# Side-chain recognition between a minibinder and a DUF1353 protein

The target was a DUF1353 domain-containing protein from Hyphomicrobiales.

Target sequence: MRHNAFSDQIRLSRRFAGRFITNVIALAVATAAGCTSIDYQKLTTGEISGSLFVMWVGEGNNSGDGSFLFVPDPHDPLIFHRADPAAPGSTIKPGLMYTDGGSIPKIAQVFKGLSPWGYAPAYMIHDWIFIAHHCIVDGSTEKRFDQVRGIGFDDSAAILGEAIKALIATHQVAPNDVAPTAITAAVGSAVAKNLWDEKGACKSLQVSAKDIASAEAAIPGSTSKAQNLRTFQIPEAVTPSIRAVKPAKIIARLSF

Starting binder sequence: MTKEEILKIFRDNGVKNPDYVVRYISDDGYRLLVIRTKEGEWYPYISPADEPIDGELIREATQ

Modelled complex:
């Protein structure tokens, strides 16, 4: 439960990137169909390869005192491929980011021989596209964002649907035409477009120095070797502090 | 500055047996150092990249 209004504001800011899809889906369902005409049924099937870690960077309980991180496996990083190699964003390699993808494992899916993570890997790919887009719009030249430079808003919604089809094709989730259609419509909505068009969002979406250190502590090389980070949150405190960090808790390793 | 020089500064200021460091330089001109000790402690240190490493801050943090 959220008990501290100031901490909730900060956590919501840092969680926005990781919880972006969830918040957009809920709001879009309440407000009407999206502005884009993305037709999920006609989307191509993408391909997901490699591995990622979901890490928890909180102290103590699960009541909003921490965050989840997407951390690419430094030896086998997650990569998304669109079916058409000439398409914008034909290869997407998500980097270190806050995510909501590990919050609620769907244990019932395991009984069906499916992934307990559901659509979460597709959401993480989409969230990365939004984060990278915001940093590009804010003037970043950091190479980890380069694969997103040619992607428009409609492509961001299409890529989510293509990634869901990849999860279906690899038996990570059950075949379903209803939920993915609604999800791709939601991320193509006017609400999602307003978020896409936002300026100045890059820095607040970045992982903090403390959480970078916690991820590196959990898996050495996961940030330093896998990603040449040139953008991260800078503390606004008047006097810098140095305190030992705990290694991030590895919640899951997802492989494709 | 070499990683060995960085580790020496941390060791000289109270960090026991530092054996691993990574360095990030942000586009905003900040330096993040992530230091590990052989005992398994992990320290982030962040400062403006153009300032010397503050040994007094390190000593205070390692008390």
């Amino acid at each position: 439960m959220r008990h501290n209004a100031f901490s909730d504001q900060i956590r919501l800011s840092r969680r926005f990137a990781g919880r972006f899809i969830t918040n957009v889906i809920a709001l879009a369902v309440a407000t009407a169909a999206g502005c884009t005409s993305i037709d999920y049924q006609k989307l191509t099937t993408g391909e997901i390869s490699g591995s990622l870690f979901v890490m928890w960077v909180g102290e103590g309980n699960n009541s909003g005192d921490g965050s989840f991180l997407f951390v690419p496996d430094p030896h086998d990083p997650l990569i998304f491929h669109r079916a058409d190699p000439a398409a914008p964003g034909s290869t997407i390699k998500p980097g270190l980011m806050y995510t909501d993808g590990g919050s609620i494992p769907k244990i019932a899916q395991v009984f069906k021989g499916l992934s307990p993570w559901g659509y979460a890997p597709a959401y993480m790919i989409h969230d990365w596209i939004f984060i990278a887009h915001h940093c590009i719009v804010d003037g970043s030249t950091e190479k980890r964002f380069d694969q997103v430079r040619g992607i428009g808003f409609d492509d961001s919604a299409a890529i989510l649907g293509e990634a869901i089809k990849a999860l279906i094709a690899t038996h990570q989730v059950a075949p379903n035409d209803v939920a993915p259609t609604a999800i791709t419509a939601a991320v193509g909505s006017a609400v999602a477009k307003n978020l896409w068009d936002e300026k100045g969002a890059c820095k607040s979406l970045q992982v903090s120095a403390k959480d970078i250190a916690s991820a590196e502590a959990a898996i050495p090389g996961s940030t330093s070797k896998a990603q040449n980070l040139r953008t991260f949150q800078i503390p606004e405190a008047v006097t810098p502090s140095i305190r030992a960090v705990k290694p991030a808790k590895i919640i899951a390793r997802l492989s494709f | 500055m070499t990683k060995e020089e960085i580790l020496k500064i941390f060791r000289d200021n109270g960090v026991k047996n530092p054996d691993y460091v990574v360095r990030y330089i942000s586009d905003d001109g900040y330096r993040l150092l992530v230091i590990r000790t052989k005992e398994g402690e992990w320290y982030p240190y962040i400062s403006p990249a153009d300032e010397p490493i503050d040994g007094e801050l390190i000593r205070e943090a390692t008390q």

All structures and binding effects described here were computed, and none was measured.

## 1. Positions 20 and 22

Changing the binder's tyrosine 20 to methionine and valine 22 to lysine was predicted to weaken binding relative to the starting design, the first incumbent. Tyr20 had hydrogen-bonded to target Glu216, while Val22 lay against target Glu216 and Ser224. Loss of the hydroxyl may have mattered, but the mutant could not be placed reliably, leaving its contacts unknown.

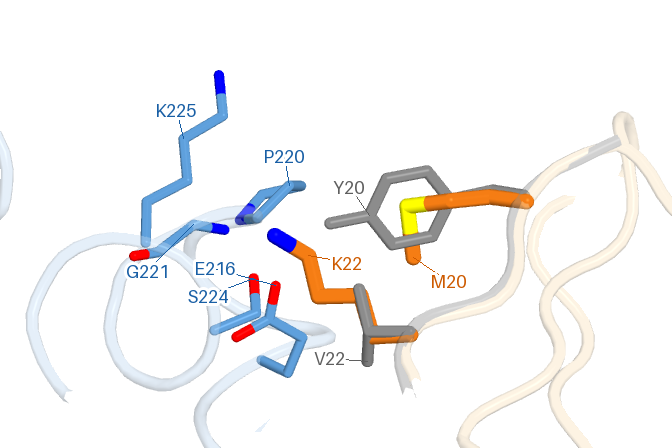
Tyrosine 20 to methionine and valine 22 to lysine are overlaid on the incumbent's pose, with old side chains gray, new ones orange and target residues, including Glu216 and Ser224, blue. In every panel, a dashed line is a polar contact in that particular model; the discussion ignores those that don't recur across predictions.

## 2. Positions 25, 45 and 57

A mutant combining isoleucine 25 to valine, tyrosine 45 to glutamine and leucine 57 to lysine ranked lower than the incumbent. Tyr45 had rested on target Ile242 and Leu57 on target Pro240 and Ser241; Ile25 was peripheral. No dependable binding mode emerged, perhaps because polar replacements suited this largely nonpolar stretch poorly.

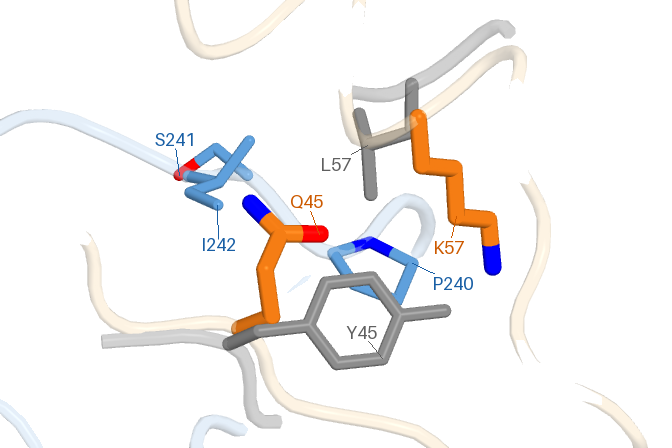
Tyrosine 45 to glutamine and leucine 57 to lysine are overlaid near target Pro240, Ser241 and Ile242.

## 3. Positions 26, 27 and 34

Serine 26 to aspartate, aspartate 27 to isoleucine and valine 34 to aspartate were together expected to reduce affinity. On the target, Ser26 had met Phe232, Asp27 had met Arg230, and Val34 had covered Ala213 and Glu216. The new geometry was uncertain, but carboxylates beside a phenyl ring and a glutamate could have incurred desolvation and repulsion.

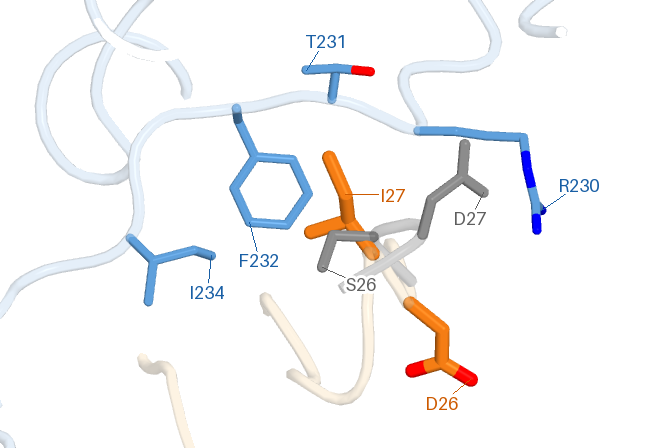
Serine 26 to aspartate and aspartate 27 to isoleucine are superimposed near target Arg230 and Phe232.

## 4. Positions 22 and 27

With valine 22 to histidine and aspartate 27 to tryptophan, the binder ranked lower. Both substitutions added bulky rings, one where Val22 had fitted against target Glu216 and Ser224, the other where Asp27 had shared a backbone hydrogen bond with target Arg230. Crowding was plausible, though there was no trustworthy complex to confirm it.

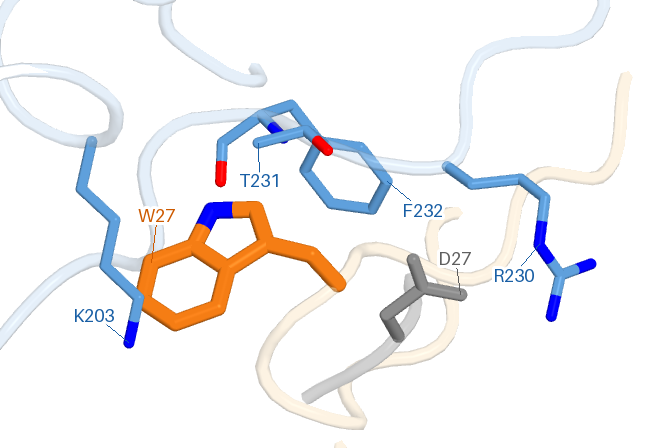
Aspartate 27 to tryptophan is overlaid near target Lys203, Arg230 and Phe232.

## 5. Positions 10, 43 and 61

Phenylalanine 10 to aspartate, tyrosine 43 to methionine and alanine 61 to leucine were predicted to weaken binding. Tyr43 and Ala61 had both contacted target Ile242, which Phe10 only grazed. The mutant's placement was unresolved. Reshaping this cluster may have spoiled its fit, or the new charge may have disturbed the binder's fold.

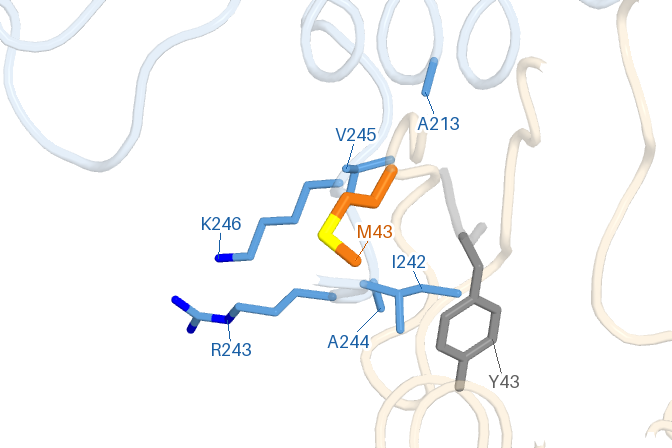
Tyrosine 43 to methionine is superimposed near target Ile242 and Ala244.

## 6. Positions 24 and 27

The pairing of tyrosine 24 to leucine with aspartate 27 to serine ranked lower. Tyr24 had lain against target Ile212 and Leu229 and hydrogen-bonded to target Thr223 and the Ser224 backbone, while Asp27 had leaned on target Arg230. A leucine side chain cannot form hydrogen bonds, a possible cost in this background, although no reliable arrangement was obtained.

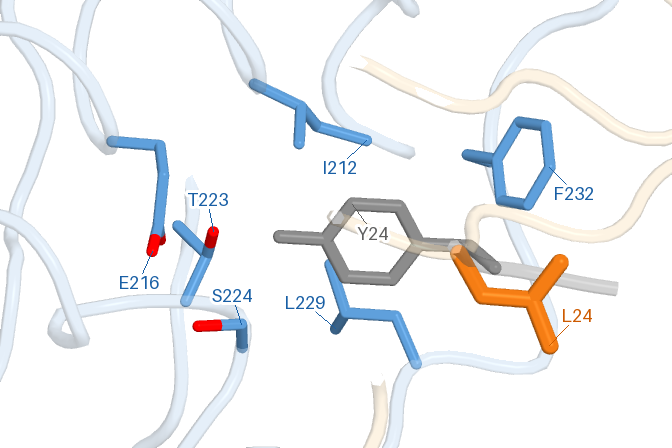
Tyrosine 24 to leucine is overlaid near target Ile212, Thr223, Ser224 and Leu229.

## 7. Positions 24 and 26

Tyrosine 24 to phenylalanine and serine 26 to threonine were expected to reduce affinity. The first removed the hydroxyl available to target Thr223, and the second added a methyl group beside target Phe232. Even these modest changes left the binding mode undefined, and their effects could not be separated.

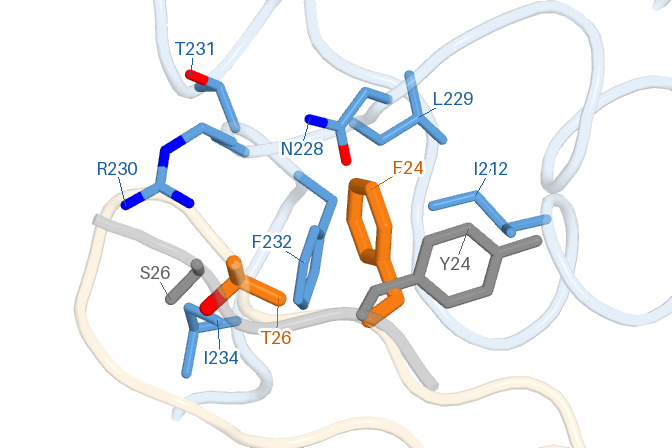
Tyrosine 24 to phenylalanine and serine 26 to threonine are superimposed near target Ile212, Leu229 and Phe232.

## 8. Positions 27, 43 and 58

The next mutant carried aspartate 27 to leucine, tyrosine 43 to arginine and isoleucine 58 to arginine, and it ranked lower. Asp27 had adjoined target Arg230, while Tyr43 and, marginally, Ile58 had touched target Ile242. Two positive charges around that hydrocarbon side chain may have been unfavorable, but the new contacts could not be assigned.

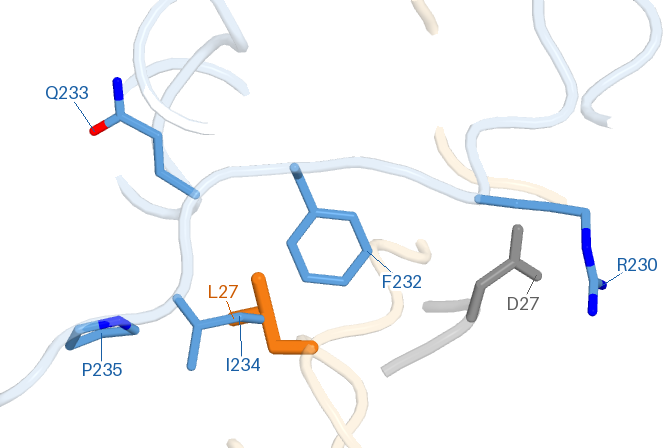
Aspartate 27 to leucine is overlaid near target Arg230, Phe232 and Ile234.

## 9. Positions 10 and 43

Changing phenylalanine 10 to isoleucine and tyrosine 43 to phenylalanine was predicted to weaken binding. Both substitutions preserved hydrophobic character near target Ile242, and Tyr43 had shown no hydrogen bond to the target. The mutant nevertheless lacked a credible placement, which the earlier contacts did not explain.

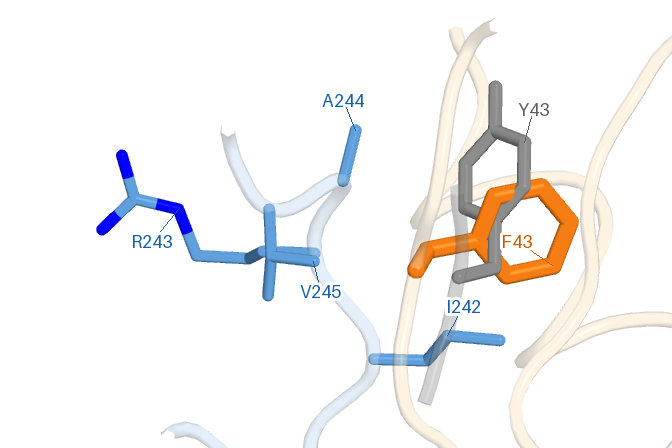
Tyrosine 43 to phenylalanine is superimposed near target Ile242 and Ala244.

## 10. Positions 27, 28 and 30

Aspartate 27 to glutamate, aspartate 28 to tyrosine and tyrosine 30 to aspartate gave a mutant that ranked lower. It kept an acid near target Arg230, removed the salt-bridge partner of target Lys203 and put a charge where a ring had covered target Ile234. Either of the last two could have been costly, though the complex was too uncertain to tell.

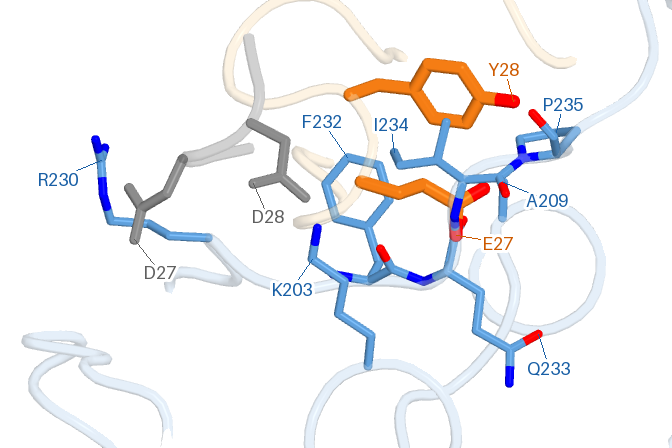
Aspartate 27 to glutamate and aspartate 28 to tyrosine are overlaid near target Lys203 and Arg230.

## 11. Positions 34 and 61

Valine 34 to arginine with alanine 61 to phenylalanine was expected to reduce affinity, so the starting design remained the incumbent. Val34 had sat against target Ala213 and Glu216, and Ala61 against target Ile242. Arginine could in principle pair with the glutamate, but no convincing fit appeared, possibly because the larger side chains lacked room.

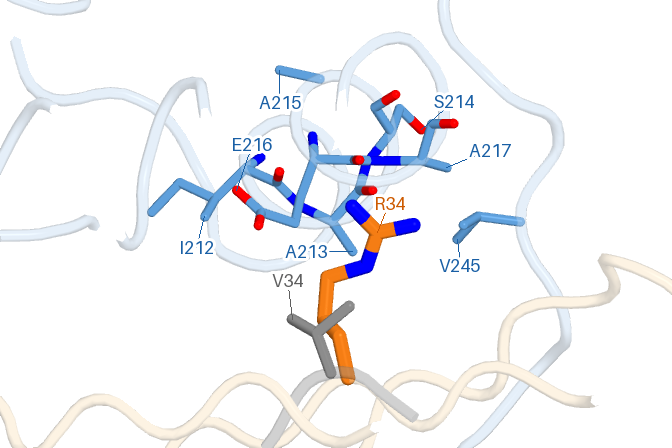
Valine 34 to arginine is superimposed near target Ala213 and Glu216.

## 12. Positions 30, 44 and 62

Tyrosine 30 to lysine, proline 44 to glutamate and threonine 62 to valine were predicted to strengthen binding, and this mutant became the incumbent. Lys30 kept the contact with target Ile234, reached target Val238 and hydrogen-bonded to the backbone of target Glu236. Lysine suits such a site by offering both a hydrocarbon stem and a terminal donor.

Pro44 had rested on target Ala213 and Val245. Glu44 formed both a salt bridge and a backbone hydrogen bond with target Arg243. Because proline lacks an amide hydrogen, replacing it may have helped the two strands pair. Position 62 made no persistent target contact in either form. Elsewhere, binder Asn13 and Val15 reached target Ile242, while the losses included binder Asp28's salt bridge to target Lys203. No single substitution could be credited.

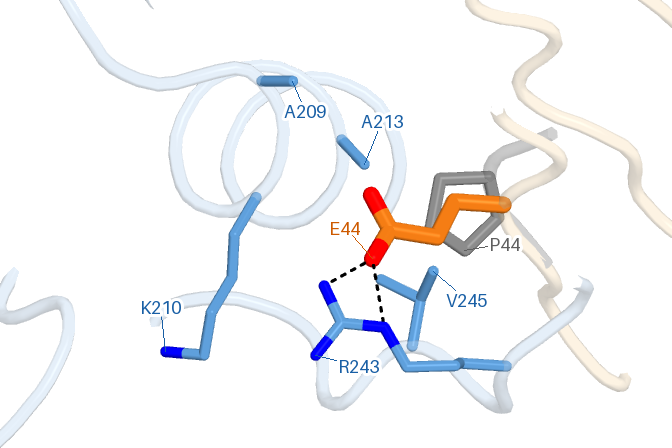
Proline 44 to glutamate is shown with target Ala213, Arg243 and Val245.

## 13. Positions 22 and 24

Valine 22 to asparagine plus tyrosine 24 to leucine ranked lower than the new incumbent. Asn22 gained a hydrogen bond to target Glu216 but lost valine's contact with target Ser224. Leu24 still met the target's Ile212 and Phe232, while giving up its Ser224, Leu229 and the hydrogen bond to Thr223. The new polar contact apparently did not repay these losses.

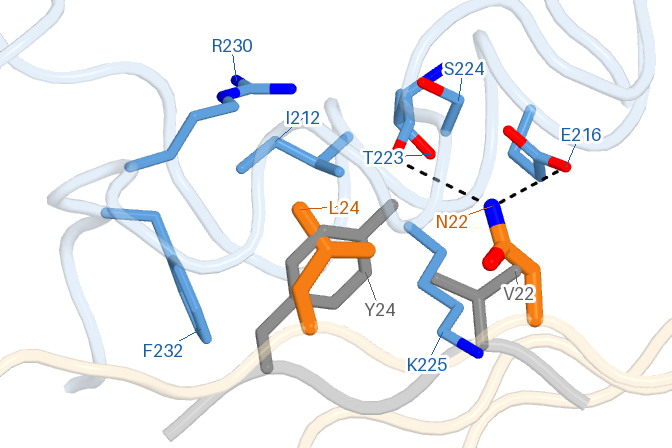
Valine 22 to asparagine and tyrosine 24 to leucine are shown with target Glu216, Thr223, Ser224 and Phe232.

## 14. Positions 22, 32 and 45

Together, valine 22 to threonine, leucine 32 to phenylalanine and tyrosine 45 to leucine were predicted to weaken binding greatly. Leu32 had nestled among target Ala209, Ile212 and Phe232, Tyr45 had spanned target Pro240 to Ile242, and Val22 had met target Glu216 and Ser224. With no secure model of the mutant complex, a mismatch in shape remained a conjecture.

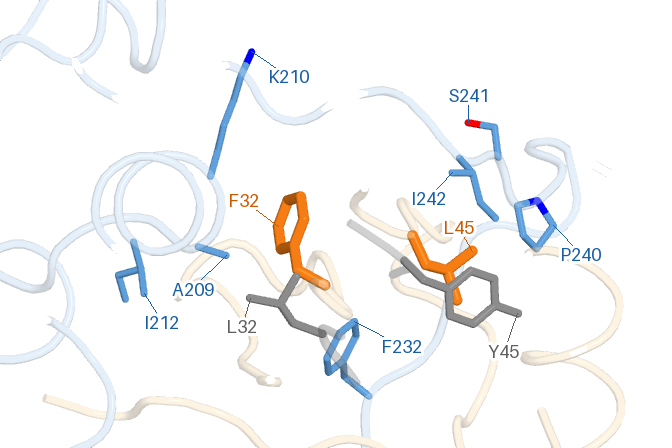
Leucine 32 to phenylalanine and tyrosine 45 to leucine are shown with target Ala209, Ile212, Phe232 and Ile242.

## 15. Positions 34, 42 and 44

The mutant bearing valine 34 to lysine, tryptophan 42 to isoleucine and glutamate 44 to glutamine ranked far lower. Isoleucine offered less surface than the indole that had covered target Ala217, Pro220 and Val245. Glutamine could not keep the salt bridge to target Arg243, and lysine brought length and charge beside target Ala213. Any of these might explain why the binder found no well-defined position.

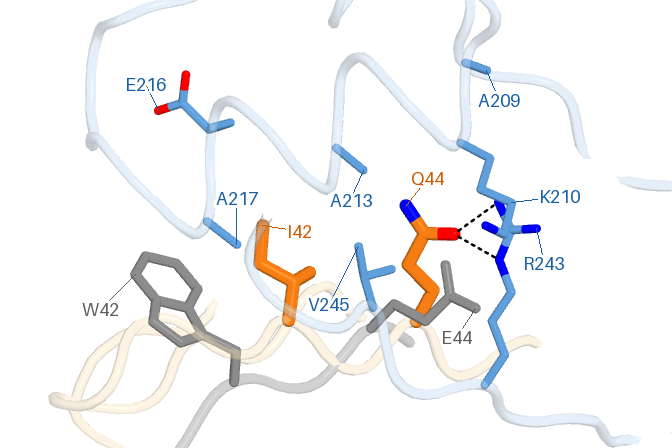
Tryptophan 42 to isoleucine and glutamate 44 to glutamine are shown with target Ala217, Arg243 and Val245.

## 16. Positions 24 and 27

Tyrosine 24 to leucine and aspartate 27 to serine were expected to enhance affinity greatly, and both were carried into a new incumbent. Leu24 lost the hydrogen bond to target Thr223 and the contacts with target Ile212 and Ser224, but kept nonpolar contact with target Leu229 and Phe232. Asp27 had formed a salt bridge with target Arg230 while lying close to the like charge of target Glu142. Ser27 shed both interactions and retained the backbone hydrogen bond to Arg230.

The same pair had ranked lower in mutant 6, before positions 30, 44 and 62 changed. The approach to Glu142 had not been seen in the starting design, so relief of repulsion may have been available only now. Firmer strand pairing might also have made the tyrosine dispensable. Neither substitution was tested alone.

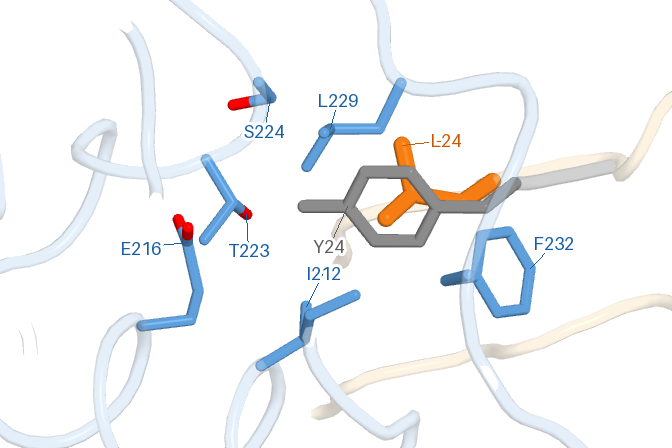
Tyrosine 24 to leucine is shown with target Thr223, Leu229 and Phe232.

## 17. Positions 32, 44 and 46

Leucine 32 to phenylalanine, glutamate 44 to aspartate and isoleucine 46 to glutamine were predicted to weaken binding sharply. Phe32 touched target Ala209 and Ala213 but lost target Ile212 and Phe232. Gln46 kept the backbone hydrogen bond to target Ser241 but no longer covered target Ile234 and Val238. Binder Ser27 also lost its bond to target Arg230. Since Asp44 preserved both polar links to target Arg243, lost hydrophobic packing seemed the likelier cause.

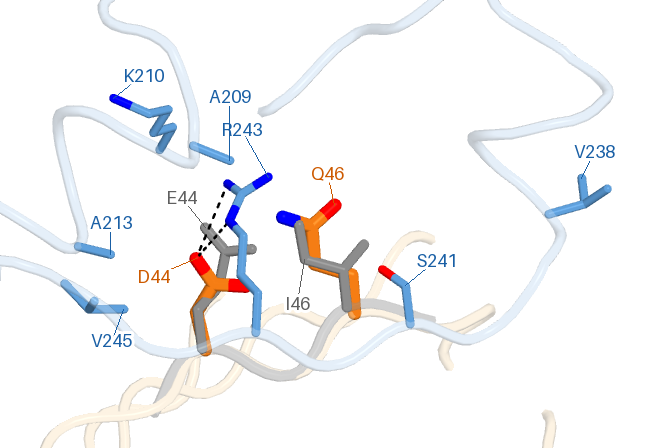
Glutamate 44 to aspartate and isoleucine 46 to glutamine are shown with target Val238, Ser241 and Arg243.

## The final design and the target's preferences

Mutant 16 was the best design overall, ranking far higher than the start with a confidently modelled interface. It carried Leu24, Ser27, Lys30, Glu44 and Val62.

Final binder sequence: MTKEEILKIFRDNGVKNPDYVVRLISSDGKRLLVIRTKEGEWYEYISPADEPIDGELIREAVQ

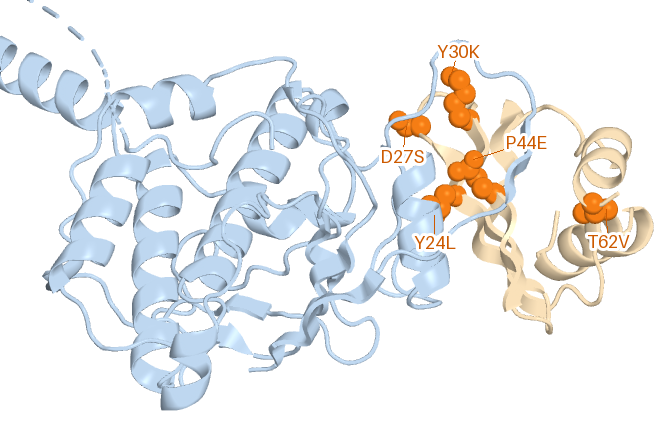
The whole final complex is shown with the target pale blue, the binder pale orange and side chains that differ from the start as orange spheres.

The predictions favored a binder that paired with the target's backbone: binder Trp42, Glu44 and Ile46 bonded to target Val245, Arg243 and Ser241, and binder Ser27 to target Arg230. Nonpolar side chains surrounded these bonds. Leucines at 24 and 32 met target Phe232, compact valines at 22 and 34 lay against target Glu216, a broad ring at 42 covered target Ala217 and Pro220, and isoleucine at 46 met target Ile234 and Val238. Binder Tyr43, Tyr45, Leu57 and Ala61 gathered around target Ile242.

The favored polar groups had specific partners: tyrosine at 20 for target Glu216, lysine at 30 for the backbone of target Glu236, an acid at 44 for target Arg243, and aspartate at 28, whose salt bridge to target Lys203 was present again in the final model. Position 27 fared best as a small neutral residue, though only alongside Leu24 and the earlier substitutions.

The predictions disfavored combinations that put charge at 34 or around target Ile242, phenylalanine at 32, a smaller residue at 42 or a polar one at 46. Every mutant carried several substitutions, so these preferences remained inferences that could shift with the rest of the binder.